Engineer: The surface in question is a long helical face of a DUF2508 domain-containing protein from Clostridium, where hydrophobic patches lie among charged side chains. A 92-residue minibinder covers it with two helices.

The target sequence is MILKDHINLLVGSKAEKIKMNECKEKLMEAINATLKEIECTRNLFDSVSEPELIENAIYSEEALMAKYAYLLKQAKKMELKYDDVI

The starting binder is DSGLSVDELFRKFLEIMVKQLLRLLAAARAAAESSDDDDDDDDDEAETVLYKAELYAEQFRRAFGKLLDVFSEDEIERYVEEILEEQEEEED

Modelled complex:
């Protein structure tokens, strides 16, 4: 009776951890994709010499950096929420 | 990849930024030394490199402001120092 209760609690907690891990993995994939976009923008920045194109590359990278910072913040929040579920 | 933590992804981001800044500053220093020879043909390229370095340095400063909500200033400084120490070890 008490053992069955512990098993049911552990199964429920494990299912929640699996769902949180799937969401975290998708968020980490988005973070890595954004980092690759930043690297592409840097390659453009390296290859251009016209002032307007240099500015285009820099402002495009800055938008991606803001997205990257937002996604990191969300991932940090998920880590804290994961600990609360334990 | 799937094992990277948020801290490791942040460190990787900082590493890319710091290495790019150091590369542009080295290029700007080299361009300034060429200008001392009074070579007019090289001045346009030197101005372009300096402009890129200035824009990237300003962006770097603004990016730090965006990341302070995620990491403390002490954490960011620690990662930057580790990256710079790794750069020195590669030279040895």
């Amino acid at each position: 009776m008490i053992l069955k209760d512990h098993i049911n609690l552990l199964v429920g907690s494990k299912a929640e951890k699996i769902k949180m891990n799937e969401c975290k993995e998708k968020l980490m994939e988005a973070i890595n994709a954004t980092l690759k976009e930043i690297e592409c923008t840097r390659n453009l920045f390296d290859s251009v010499s016209e002032p307007e194109l240099i500015e285009n590359a820099i402002y495009s990278e800055e938008a991606l950096m803001a997205k990257y910072a937002y996604l990191l913040k969300q991932a940090k929040k998920m880590e804290l929420k994961y600990d609360d579920v334990i | 990849d799937s094992g990277l933590s948020v801290d490791e992804l942040f460190r990787k981001f900082l590493e890319i930024m710091v290495k790019q800044l150091l590369r542009l500053l080295a290029a700007a220093r080299a361009a300034a030394e060429s200008s001392d020879d009074d070579d007019d043909d090289d001045d346009d390229e030197a101005e372009t490199v300096l402009y890129k370095a200035e824009l990237y340095a300003e962006q770097f400063r603004r990016a730090f402001g965006k990341l302070l909500d995620v990491f403390s200033e002490d954490e960011i400084e620690r990662y930057v120092e580790e990256i710079l120490e790794e750069q020195e070890e590669e030279e040895d």

Analyst: Every structure and outcome here is computed, and none comes from measurement.

Engineer: Would the binder bind better or worse after D7→W, K52→Y and Q59→Y?

Analyst: Far worse, by prediction, with no reliable pose. In the starting binder, K52 on helix 2 hydrogen-bonds to the backbone of target F45, D46 and V48. Tyrosine cannot reproduce that arrangement, a plausible cause, though the other replacements may contribute. The start remains the working design.

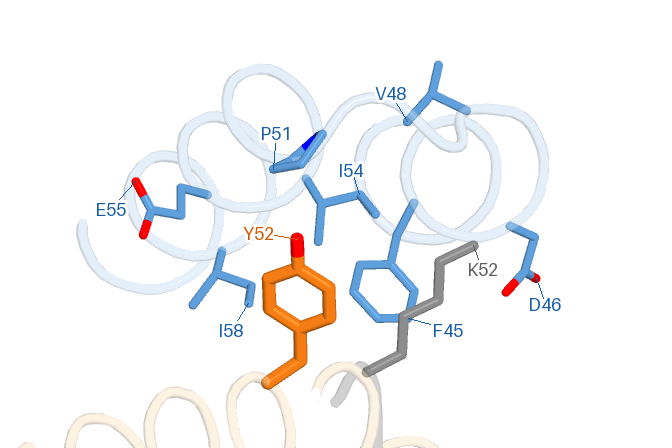
K52→Y near target F45, D46 and V48, with the old side chain gray, the new one orange and target residues blue. Dashes in these pictures mark polar contacts in a single prediction; the text follows the consensus of the predictions, so the two can differ.

Engineer: Suppose V6→A, I16→L and V70→T were introduced. What would happen to binding?

Analyst: Little change is predicted, so none is kept. On helix 1, A6 loses target M28 but keeps A75, and L16 still meets target L35. T70, in a loop, stays against target K73.

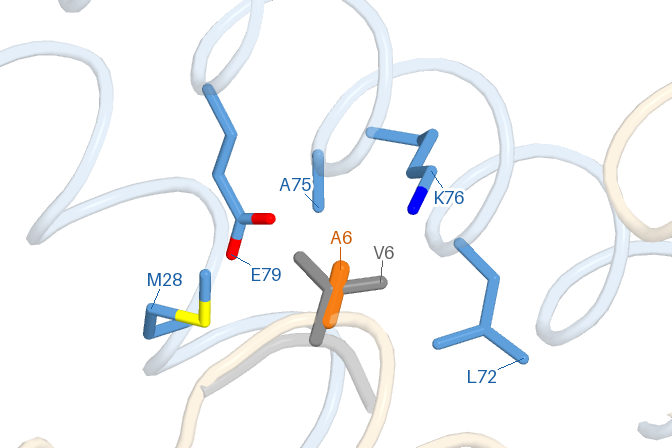
V6→A beside target M28, A75, K76 and E79.

Engineer: Hypothetically, would L9→A, L55→A and K66→M make binding worse or better?

Analyst: Neither, in the model. A9 gives up target M28 and I31 but retains the backbone hydrogen bond to target Y68. A55 still reaches target I58, and M66 adds target A69. Neither leucine seems essential.

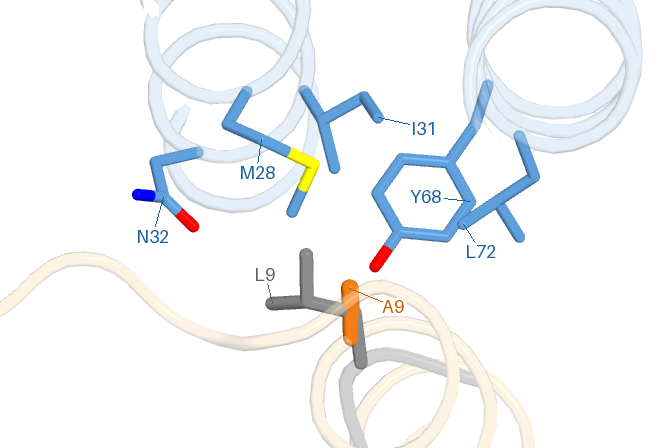
L9→A beside target M28, I31 and Y68.

Engineer: Does the variant with F13→Y, R23→E and L67→Y lose affinity?

Analyst: No, predicted affinity is preserved. Y13 adds target L35, and Y67 adds target L72. Position 23 trades a salt bridge with target D46 for one with R42, but now puts a negative charge near D46, possibly offsetting any gain.

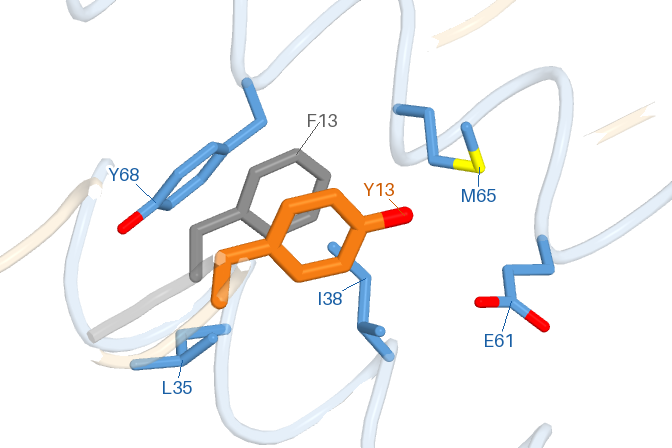
F13→Y among target L35, I38, M65 and Y68.

Engineer: Is the variant with L9→K, F10→M and Q20→M a weaker or stronger partner?

Analyst: Apparently neither, as modelled. K9 keeps leucine's contacts and hydrogen-bonds to target N32, while M10 still covers target L72. M20 exchanges a hydrogen bond to target D46 for nonpolar contact with F45.

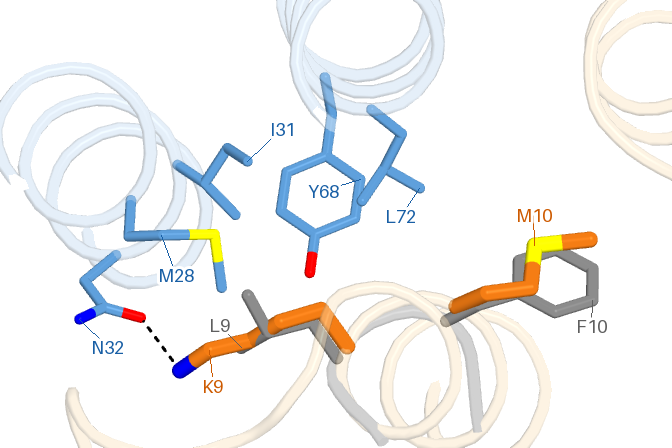
L9→K and F10→M near target I31, N32 and L72.

Engineer: Would binding be better or worse after K52→M, K66→Y and D69→R?

Analyst: Far worse, the prediction says, and the binder cannot be placed with confidence. Methionine resembles lysine in shape but lacks the amine that bonds to the target backbone. D69→R also makes the salt-bridge partner of target K73 positive. Either could hurt.

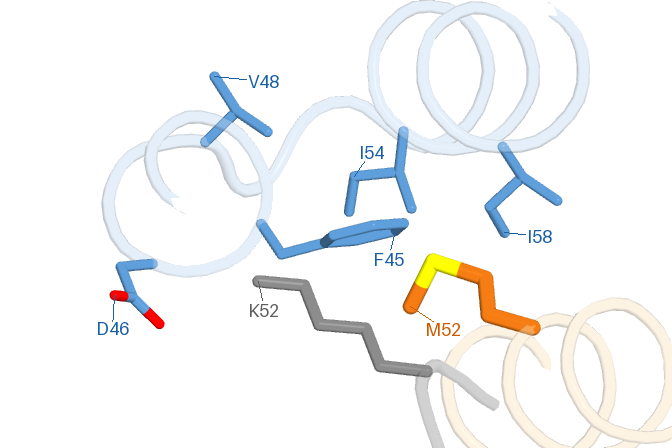
K52→M near target F45, D46 and V48.

Engineer: Suppose V6→W, L55→N and K66→R went in. What would binding do?

Analyst: It is expected to weaken. W6 hydrogen-bonds to target E79 but leaves M28, and N55 sets a polar amide against target I58. Binder Q20 and Q59 also lose their hydrogen bonds to the target, suggesting a wider disturbance of the fit.

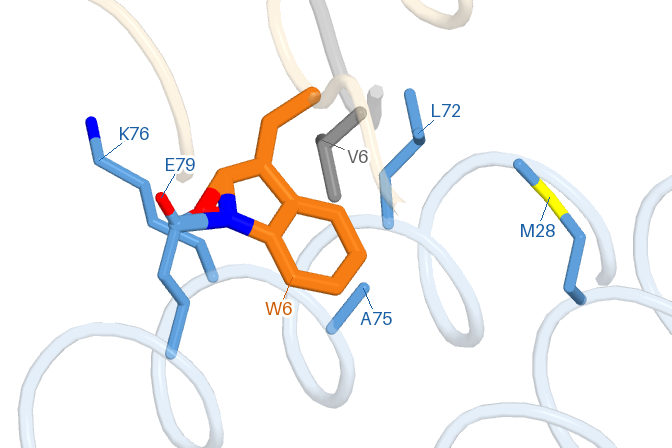
V6→W beside target M28, A75 and E79.

Engineer: Would Y51→W, L67→V and V70→Y make this a worse binder or a better one?

Analyst: Neither better nor worse, by prediction. W51 gains contact with target P51 but loses tyrosine's hydrogen bond to E55, perhaps an even trade. V67 and Y70 keep their respective target neighbours, A69 and K73.

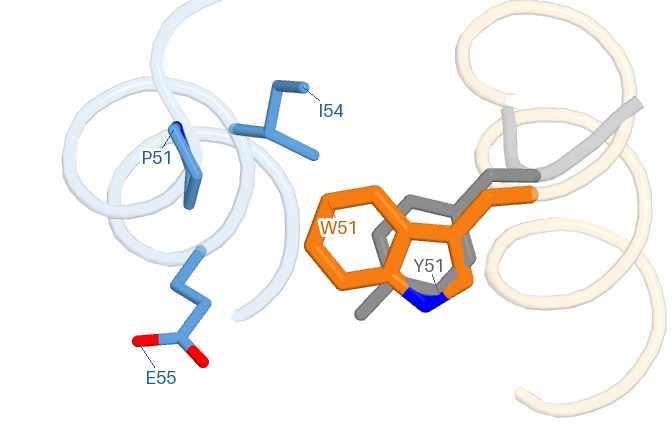
Y51→W beside target P51, I54 and E55.

Engineer: Does the variant with F13→Y, I16→M and Q59→H lose affinity?

Analyst: No, computed affinity holds. Y13 and H59 both hydrogen-bond to target E61, but M16 only grazes target L35 and R42, where isoleucine sits closely. The polar gains and looser packing may cancel.

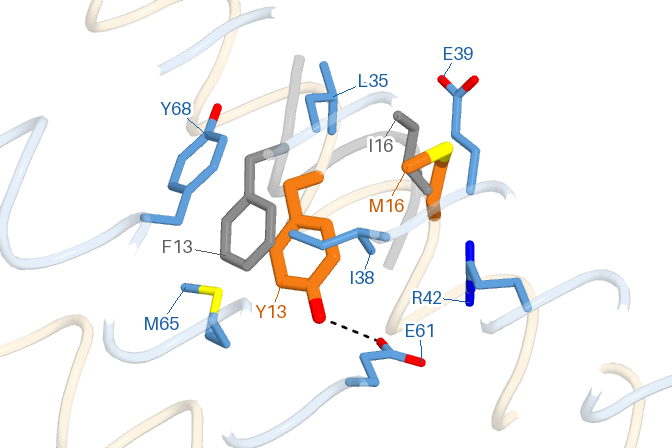
F13→Y and I16→M near target L35, R42, E61 and M65.

Engineer: With F13→L, I16→V and L55→V, is the binder a weaker or stronger partner?

Analyst: Neither, the model suggests. L13 keeps target Y68 but loses I38 and M65, V16 retreats to glancing contact, and V55 adds target F45. The middle of helix 1 seems to tolerate smaller hydrophobic residues.

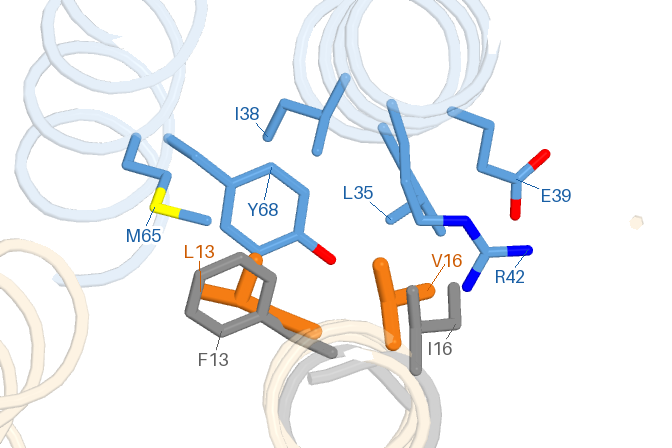
F13→L and I16→V near target L35, I38, M65 and Y68.

Engineer: Would it bind better or worse after Y51→L, K52→I and Y56→M?

Analyst: Worse, as predicted, with no dependable pose. The replacements remove the groups through which Y51 bonds to target E55 and K52 to the target backbone. All three variants lacking K52 lose a reliable pose, which implicates the lysine, although none isolates it.

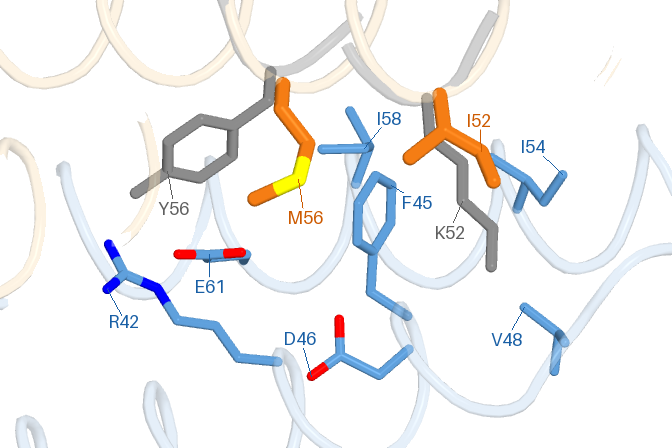
K52→I and Y56→M, laid onto the earlier design's pose, near target F45, D46, I58 and E61.

Engineer: Suppose the binder carried L24→V, D69→W and V70→Y. What would happen?

Analyst: Probably little change in modelled binding. V24 still meets target F45, and Y70 meets target K73. W69 finds no lasting partner, so the aspartate's salt bridge to target K73 looks dispensable.

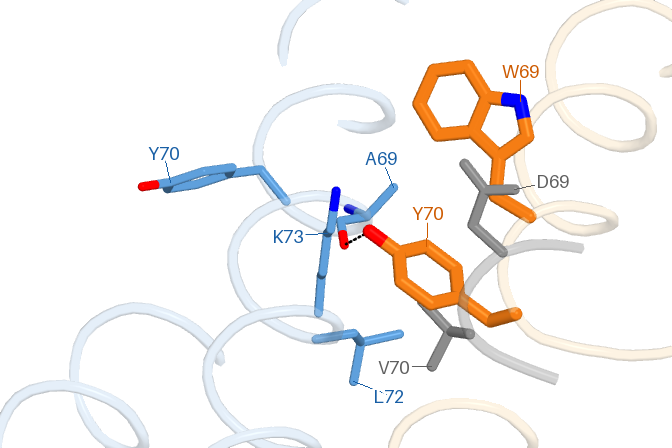
V70→Y and D69→W near target A69, L72 and K73.

Engineer: Hypothetically, would K12→R, Y56→F and K66→P worsen binding or improve it?

Analyst: Neither is predicted, and the start is still the working design. R12 rests on target L35 as lysine does, and position 56 stays peripheral. P66 loses target A66, while binder D7 gains a salt bridge to target K76.

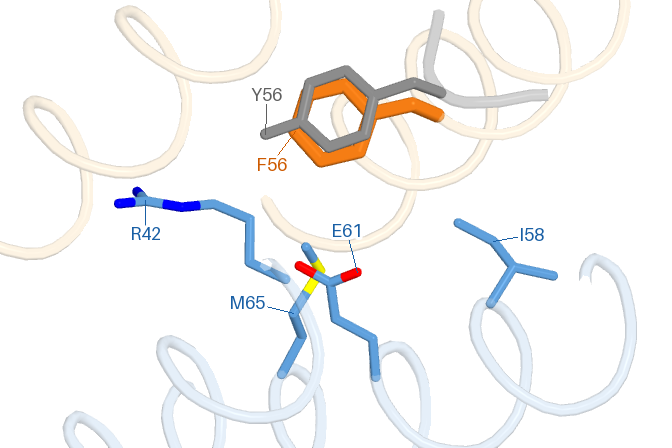
Y56→F near target I58, E61 and M65.

Engineer: Does the variant with S5→V, Q59→H and E75→R lose affinity?

Analyst: No, it gains predicted affinity and becomes the working design. Whereas S5 only brushes target M28, V5 nestles among target M28, L80, K81 and Y82, pairing its backbone with that of L80. H59 swaps a hydrogen bond to the backbone of target I58 for one to E61. R75, on helix 3, makes no persistent contact. Since Q59→H also appears in a neutral variant, valine's engagement of the target's C-terminal segment is the likelier explanation.

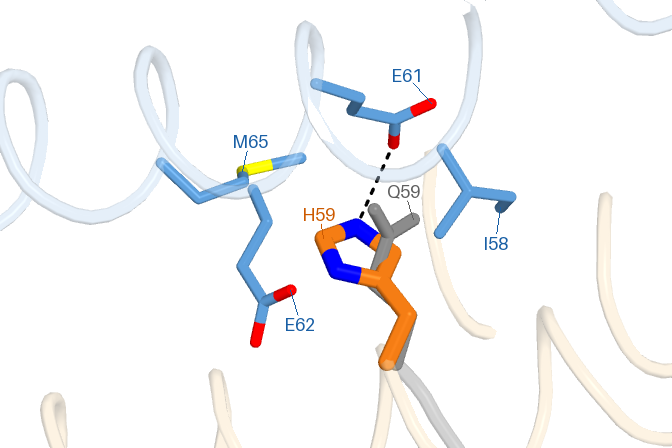
Q59→H among target I58, E61, E62 and M65.

Engineer: From that design, do L9→G, L67→F and E85→A give a weaker or stronger partner?

Analyst: Much stronger, it appears from the prediction, and all three are carried forward. L67 only skims the surface, but F67 spreads over target M65, Y68, A69 and L72, a hydrophobic patch suited to an aromatic ring. G9 sheds contacts with target I31 and L72 while keeping its backbone bond to Y68, perhaps letting the helices settle closer. A85 has no steady partner. The credit cannot be divided among them.

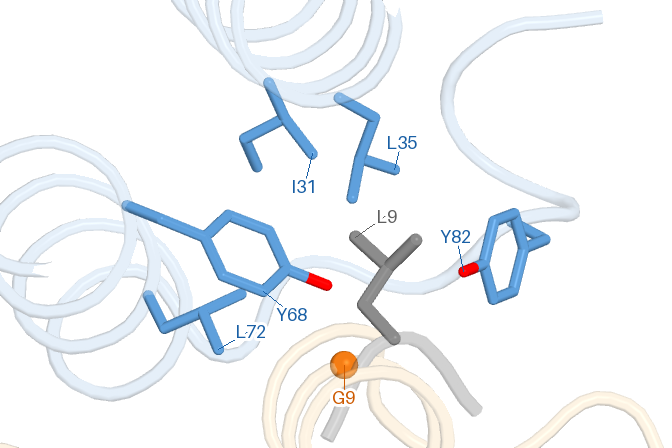
L9→G near target I31, Y68 and L72.

Engineer: Would binding be better or worse after S2→N, G3→S and V70→W?

Analyst: Better, by prediction, making this the working design. In the N-terminal loop, S2 already hydrogen-bonds to target D83; N2 bonds to that residue's backbone and also lies against target K81. S3 turns a faint contact into backbone pairing with target Y82. W70 keeps target L72 and K73 and extends to K76, and its broad ring plausibly suits the lysines' hydrocarbon stems.

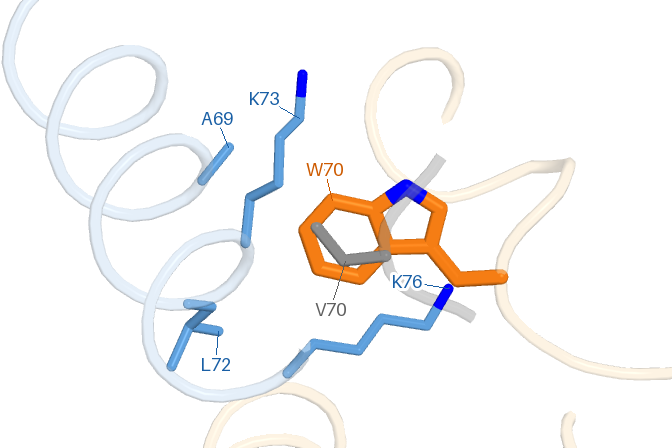
V70→W beside target L72, K73 and K76.

Engineer: Suppose N2→Q, V6→Q and E8→M were introduced. What would happen to binding?

Analyst: It is predicted to weaken greatly, so the working design stands. Q2 lets go of target K81 and D83, M8 leaves target Y82, and binder S3 loses its backbone pairing. Q6 adds a hydrogen bond to the backbone of target L72, apparently too little to make up for the loosened N-terminus.

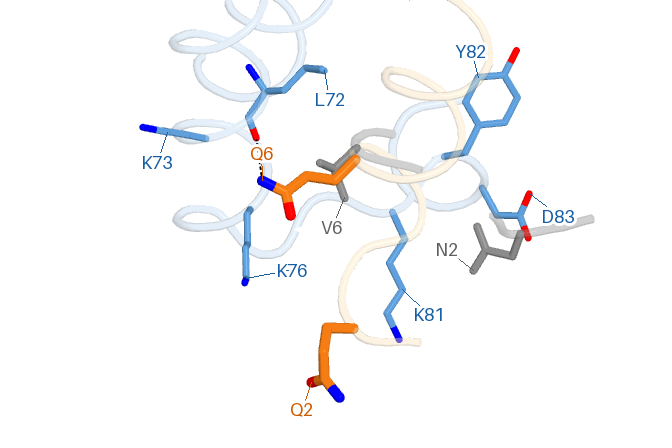
V6→Q and N2→Q near target L72, K76, K81 and D83.

Engineer: Which design comes out best overall?

Analyst: The one carrying S2→N, G3→S, S5→V, L9→G, Q59→H, L67→F, V70→W, E75→R and E85→A. It is predicted to bind far better than the start, with a confidently modelled interface.

Its sequence is DNSLVVDEGFRKFLEIMVKQLLRLLAAARAAAESSDDDDDDDDDEAETVLYKAELYAEHFRRAFGKFLDWFSEDRIERYVEEILAEQEEEED

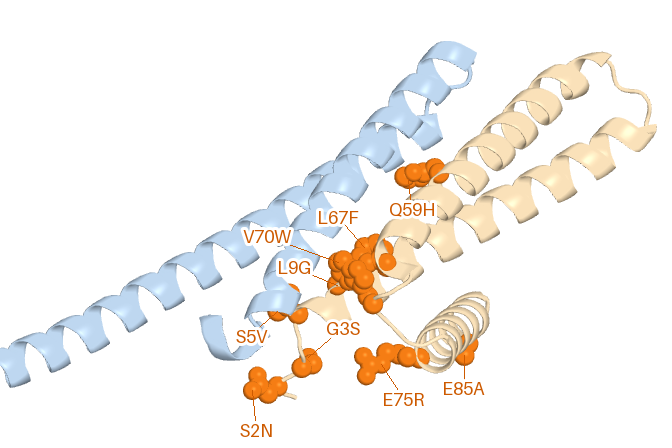
The whole final complex, with the target pale blue, the binder pale orange and side chains that differ from the start as orange spheres.

Engineer: What does this target want from a binder?

Analyst: The predictions favor a hold on both ends of the site, though grouped replacements make each residue's role an inference. At one end, they favor lysine at binder position 52, donating hydrogen bonds to the backbone of target F45, D46 and V48. At the other, they favor an N-terminus fitted along target L80 to D83, with a compact hydrophobic V5, small polar N2 and S3, and E8 against target Y82.

Between those ends, the favored binder has glycine at 9, histidine at 59 bonding to target E61, and phenylalanine at 67 and tryptophan at 70 around target L72. Tyrosine at 67 or 70 appears only in neutral variants, so a ring alone may not suffice. Binder positions 13, 16 and 69 look more forgiving. The predictions argue against replacing K52, against combinations that put tryptophan or glutamine at 6, and against loosening the N-terminus from target Y82 and D83.